# Reading the interface between a minibinder and HigA

The surface in question joins an N-terminal loop, a short helical stretch rich in glutamates, and a second helix that displays a phenylalanine. It belongs to a HigA family addiction module antidote protein from Snodgrassella, and an 85-residue minibinder lays two helices across it. None of these binders has been made or tested, so every structure and outcome is computed rather than measured.

Target sequence: MNMHNPCHAGEILKEYLENTSISTAAKHLGVTRTALSRIVNGKTGISADMAVKLSILLNTSPQFWLNLQVNYDLWKASQKSHADVVPLNTALSI

Starting binder: SEALRREIRAKTQVLDDYIRAKQMLKRLIPEGGQRLRDAQAGVDGATAEDVEEAREAHETAIRLYHQMGPLRADMKAQIAALKAQ

Structure prediction before any mutation:
């Protein structure tokens, strides 16, 4: 049981594509099958341009896709230590 | 201001999208559970690989569903804060 698998925006996208093949969806989006497959499999993120295309294709807001991507990226970044970065006022006071 | 109204409208669209995503996933989860149970029972000659694939898809849908709730709540709170300005 994977208890820590995050929600990639690509996982939601896969559900929205339903029975539509990656090849067919990529054609309608004007991207390569490989580019779309990488997004669906969580290998690459959703760009703003792609979010607009997806919003048109799937009748969502573009912000829906971008917010999912940002939330995932922030969660992923927060899983690492950043103790070497301090507030600017603290950094400049030394 | 007009900029504030535009921001509220945009966030309301996103809230609606989270609601629709959560509703879609709520519908899909029972179907995924049945596909997993069928594969476990060997329906249509399901292999161990078919069972694992069905399990991963079902678990993914459940995780997505549970992630939509907090996203919806947060967007609703953001809209409320903007309206209170």
């Amino acid at each position: 049981m994977n208890m820590h698998n995050p929600c990639h925006a690509g996982e939601i996208l896969k559900e929205y594509l339903e029975n539509t093949s990656i090849s067919t969806a990529a054609k309608h989006l004007g991207v390569t099958r490989t580019a779309l497959s990488r997004i669906v499999n969580g290998k690459t993120g959703i760009s703003a341009d792609m979010a607009v295309k997806l919003s048109i294709l799937l009748n969502t807001s573009p912000q829906f896709w971008l917010n999912l991507q940002v939330n995932y990226d922030l969660w992923k970044a927060s899983q690492k230590s950043h103790a070497d970065v301090v507030p600017l006022n603290t950094a400049l006071s030394i | 201001s007009e900029a504030l109204r535009r921001e509220i409208r945009a966030k309301t669209q996103v809230l609606d999208d989270y609601i629709r995503a959560k509703q879609m996933l709520k519908r899909l989860i029972p179907e995924g559970g049945q596909r997993l149970r069928d594969a476990q029972a060997g329906v249509d000659g399901a292999t161990a690989e078919d069972v694992e694939e069905a399990r991963e898809a079902h678990e993914t849908a459940i995780r997505l569903y549970h992630q939509m709730g907090p996203l919806r709540a947060d967007m609703k709170a953001q809209i409320a804060a903007l309206k209170a300005q």

Binder helix 1 sets V14, D17, Y18 and A21 around target T60, S61, Q63 and F64, while helix 2 covers target C7, E11 and I12. Each mutant is compared with the parent sequence, meaning the best design up to that point.

## T60H

Would T60H compromise the binder's hold on the target? Yes, the predicted hold loosens. Binder T60, in helix 2, rests against target E11. Histidine keeps that contact and adds a hydrogen bond to the glutamate, so the contacts alone do not explain the loss. Perhaps a ring fits here less comfortably than a compact, branched side chain.

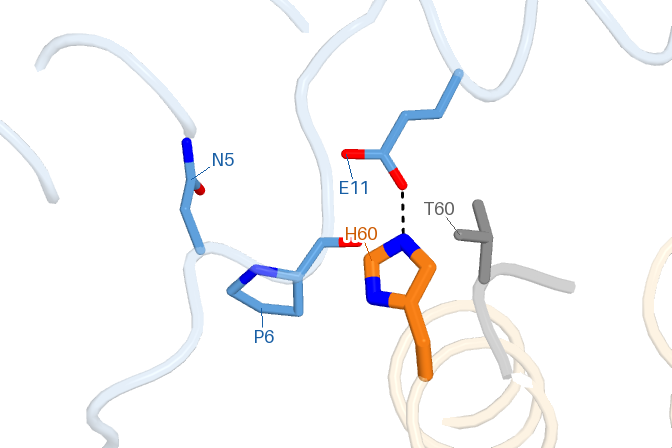
T60H beside target N5, P6 and E11, with the old side chain gray, the new one orange and target residues blue. Only one of the repeated predictions is pictured each time, with dashes for its possible hydrogen bonds; the description keeps to bonds found in a majority of the models.

## Y18T

Would the Y18T mutant bind less well than the parent sequence? Yes, it is predicted to. Binder Y18, in helix 1, lies against target F64, which the much shorter threonine only grazes. The likely cost is the nonpolar surface buried between the aromatic rings, and tyrosine stays.

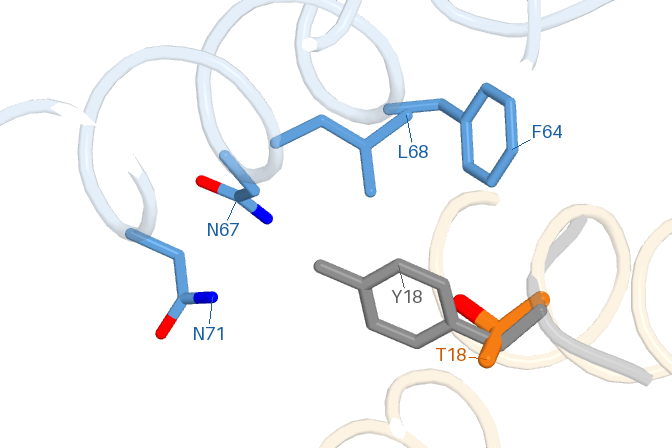
Y18T with target F64, N67, L68 and N71.

## T60Y

Is T60Y a stronger or a weaker candidate? Weaker, by prediction. Tyrosine gives up threonine's close contact with target E11 and merely brushes that residue and C7. Binder Q67 and P70 gain contact with target M3, apparently without making up the difference. As with histidine, a ring seems a poor match for this position.

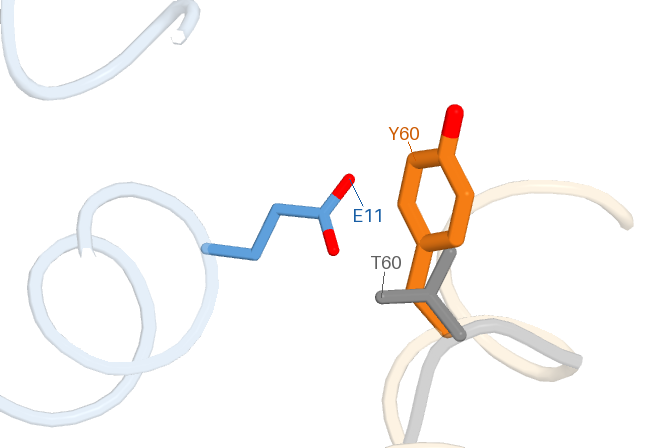
T60Y next to target E11.

## L64N

Can we order L64N without worrying about losing binding? Yes, binding is expected to improve. Binder L64, in helix 2, touches target C7, E11 and I12. Asparagine still fits against C7 and I12, and now hydrogen bonds to E11. An amide of similar size plausibly suits the charged glutamate better than a hydrocarbon does. L64N joins the parent sequence.

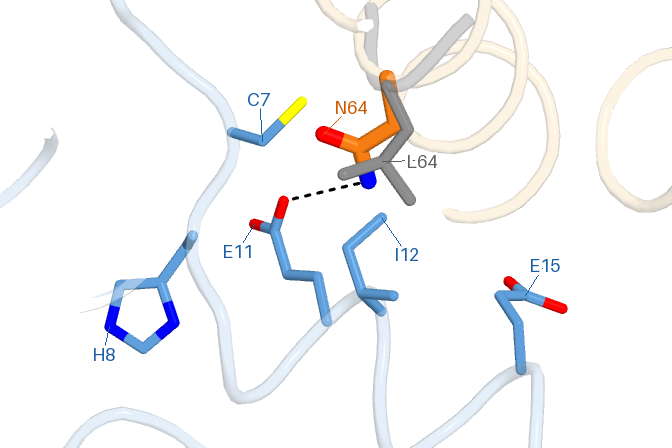
L64N among target C7, H8, E11, I12 and E15.

## V14K

What does V14K do to affinity? It lowers predicted affinity sharply. In the parent sequence, V14 of helix 1 lightly touches target S61, Q63, F64 and N67. The mutant cannot be placed reliably on the target, so its contacts are unknown. A long, charged side chain may find neither room nor a countercharge here, and valine remains.

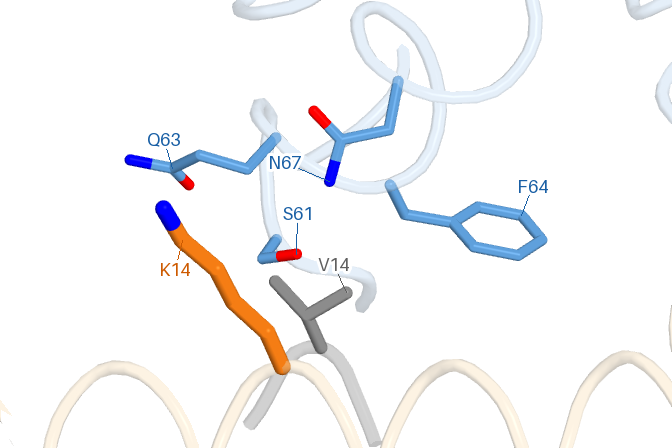
V14K laid onto the parent's pose, with target S61, Q63, F64 and N67.

## D17N

Is D17N likely to loosen the binder's grip? Yes, and the computed loss is large. Binder D17, in helix 1, sits against target T60 and F64 and hydrogen bonds to the backbone and side chain of S61. Asparagine preserves all of this, although binder A21 loses a contact with target Y16 that appeared with L64N.

Such similar contacts hardly explain so large a drop. One inference is that the charge matters, since a carboxylate generally accepts stronger hydrogen bonds than a neutral amide.

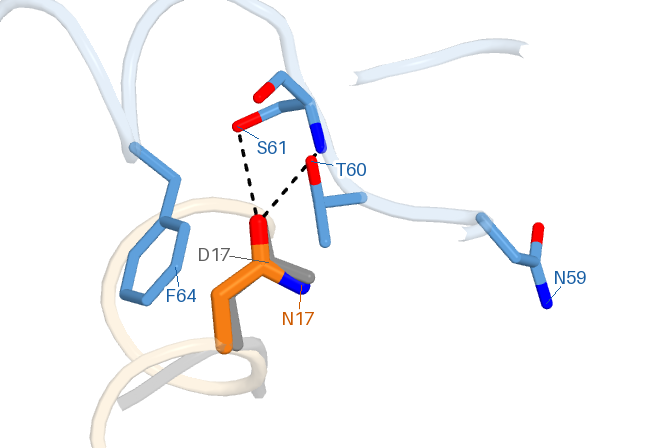
D17N with target N59, T60, S61 and F64.

## D17A

Would D17A bind less well than the parent sequence? Yes, far less well in the prediction. No dependable pose emerges, but a methyl side chain cannot make aspartate's hydrogen bonds to target S61. Together with D17N, this suggests that the carboxylate itself anchors helix 1. Aspartate is kept.

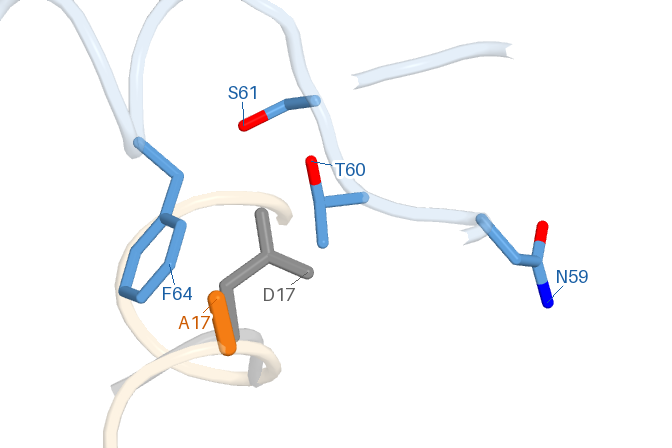
D17A laid onto the parent's pose, near target N59, T60, S61 and F64.

## R63K

Does R63K make a stronger or a weaker candidate? Stronger, the prediction suggests. Binder R63, in helix 2, forms a salt bridge with target E11. Lysine retains it, leans on target N5 and hydrogen bonds to the backbone of N5 and P6, while binder L25 meets target E15. The smaller charged tip may fit more easily between glutamate and loop. R63K is carried forward with L64N.

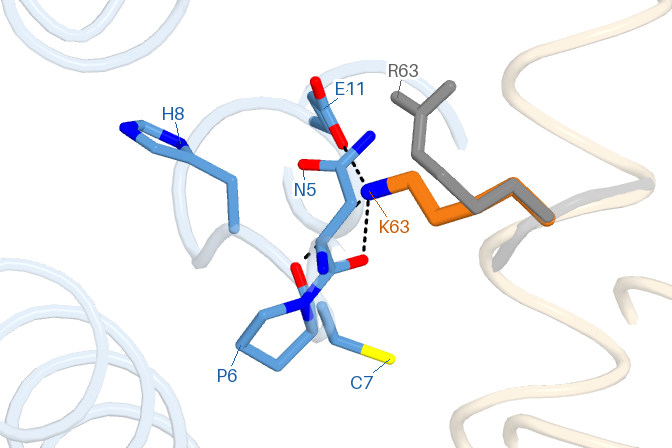
R63K with target N5, P6, C7, H8 and E11.

## L25Y

Could we order L25Y without fear of losing binding? Yes, predicted binding holds about steady. Tyrosine at this helix 1 position keeps leucine's contact with target E15 and also reaches I12. Elsewhere, binder Y18, R20 and Q67 gain hydrogen bonds, while K63 loses its bond to target P6. The added contacts bring no clear benefit, so leucine stays.

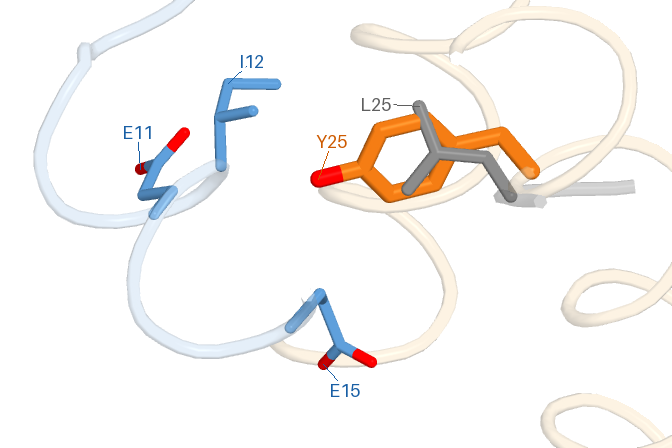
L25Y beside target E11, I12 and E15.

## T60I

How does T60I affect affinity? It leaves computed affinity about unchanged. Isoleucine rests on target E11 just as binder T60 does, so the hydroxyl appears dispensable. Both residues branch at the beta carbon, unlike histidine and tyrosine, which suggests that shape matters more here than polarity. The parent sequence keeps threonine.

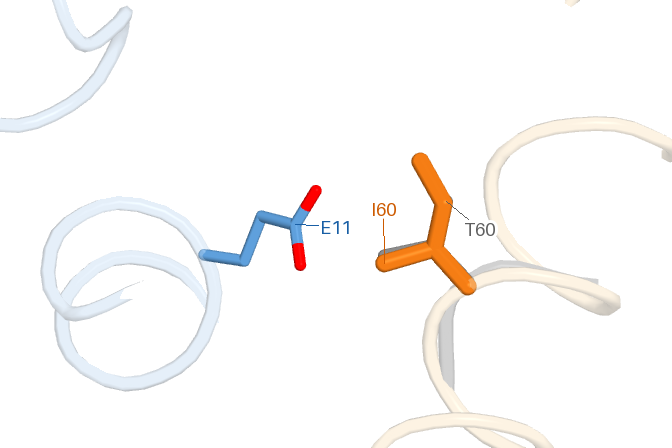
T60I next to target E11.

## D16N

Would D16N compromise the hold on the target? Unlikely; the modelled hold stays much the same. Neither residue at this helix 1 position makes steady contact with the target, and the substitution is not adopted. The same change next door, at binder D17, is very costly, so the value of a negative charge seems to depend on exactly where it sits.

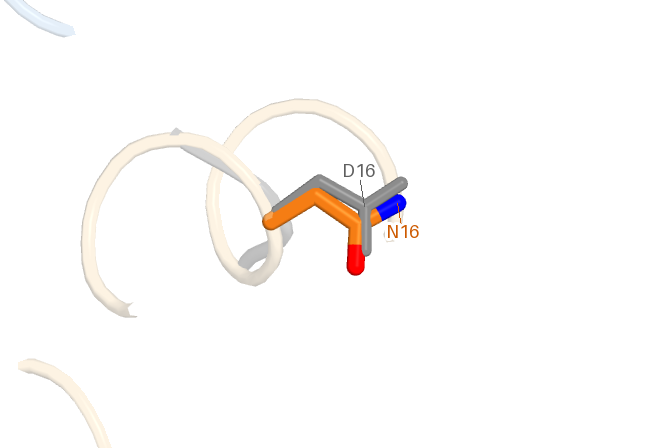
D16N, with no target residue near enough to be drawn.

## L71H

Would the L71H mutant bind less well than its parent? No, it is predicted to bind about as well. Binder L71, in helix 2, touches target C7. Histidine also reaches target M3, L68 and N71 and hydrogen bonds to the C7 backbone, but binder K63 loses contacts with target N5 and P6. Gains and losses may cancel, and leucine is retained.

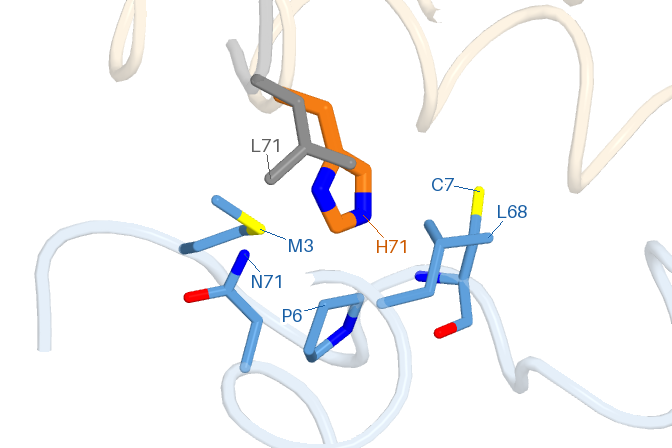
L71H among target M3, P6, C7, L68 and N71.

## A21R

Is A21R a stronger or a weaker candidate? Much weaker, according to the prediction. Binder A21, in helix 1, puts its methyl group directly against target F64. With arginine there is no trustworthy pose to inspect, but a large, charged residue probably cannot fit where the helix comes so close to a nonpolar surface. Alanine stays.

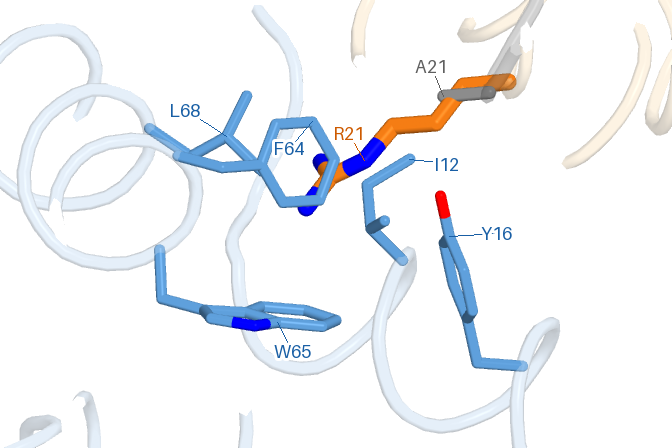
A21R laid onto the parent's pose, with target I12, Y16, F64, W65 and L68.

## R35E

Is R35E safe to order if we want to keep binding? Yes, binding is expected to stay about level. Neither arginine nor glutamate at this helix 1 position engages the target steadily, which may be why even a charge reversal is tolerated. The parent sequence is unchanged.

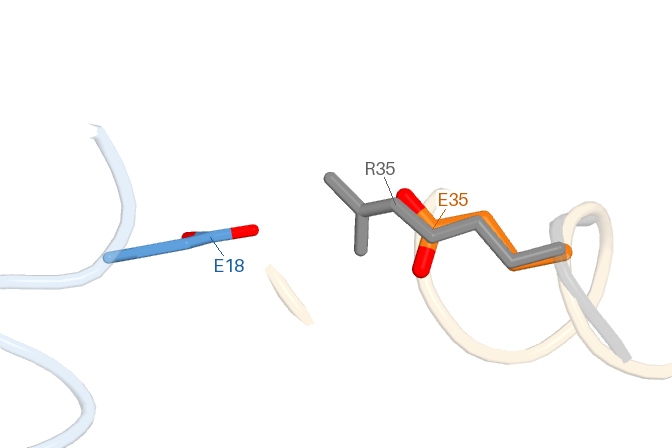
R35E with target E18.

## N64Y

What happens to affinity with N64Y? Predicted affinity falls steeply. Binder N64 nestles against target C7 and I12 and hydrogen bonds to E11, whereas the mutant has no reliable placement. The site accommodates leucine and prefers asparagine, so tyrosine is probably too bulky. Asparagine remains.

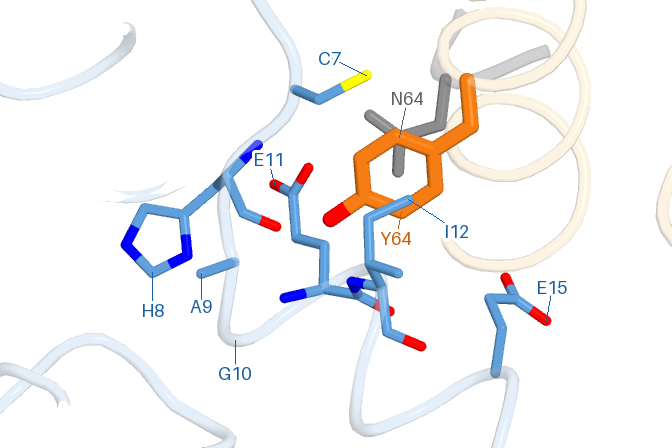
N64Y laid onto the parent's pose, with target residues including C7, E11, I12 and E15.

## A61R

Would A61R weaken the binder's hold? Unlikely; the hold is predicted to tighten. Binder A61, in helix 2, scarcely reaches target E15. Arginine lies along that glutamate and forms salt bridges with both E15 and E18. Binder K63 loses some contact with the target's N-terminal loop, and Q67 shifts its contacts there. The gain plausibly comes from extending a positive charge into an acidic patch, and A61R is kept.

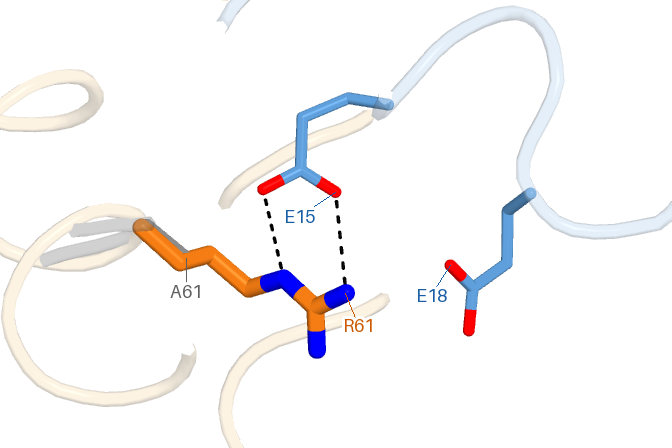
A61R with target E15 and E18.

## A61R, R63K and L64N together

The best design overall carries these three substitutions, all in helix 2. It ranks far above the start, and its interface is predicted with confidence.

Final binder: SEALRREIRAKTQVLDDYIRAKQMLKRLIPEGGQRLRDAQAGVDGATAEDVEEAREAHETRIKNYHQMGPLRADMKAQIAALKAQ

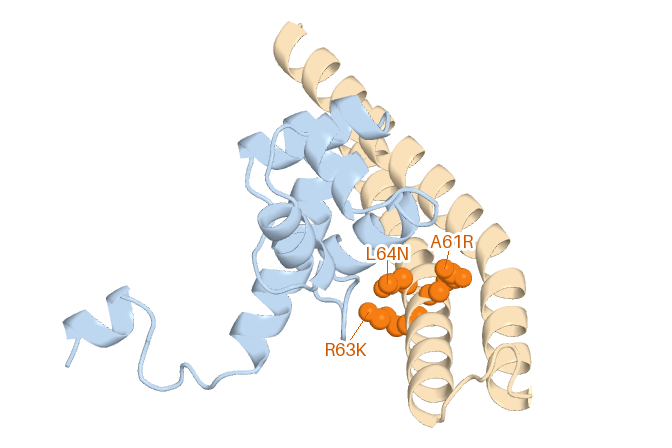
The whole final complex, with the target pale blue, the binder pale orange and the side chains from A61R, R63K and L64N as orange spheres.

What, then, does this target want from a binder? Around target S61 and F64, the predictions favor a close fit from helix 1: a carboxylate at binder position 17, an aromatic ring at 18, and small nonpolar residues at 14 and 21.

Along target E11, E15 and E18, they favor polar and positive partners from helix 2: arginine at 61, lysine at 63 and a compact hydrogen-bonding amide at 64, with threonine or isoleucine at 60. Binder positions 16, 25, 35 and 71 tolerate the substitutions tried, without clear benefit.

The predictions argue against long, charged side chains at binder positions 14 and 21, rings at 60 and 64, trimming Y18, and removing the charge of D17. An added contact alone does not ensure better predicted binding; the side chain's size and charge also have to suit its surroundings.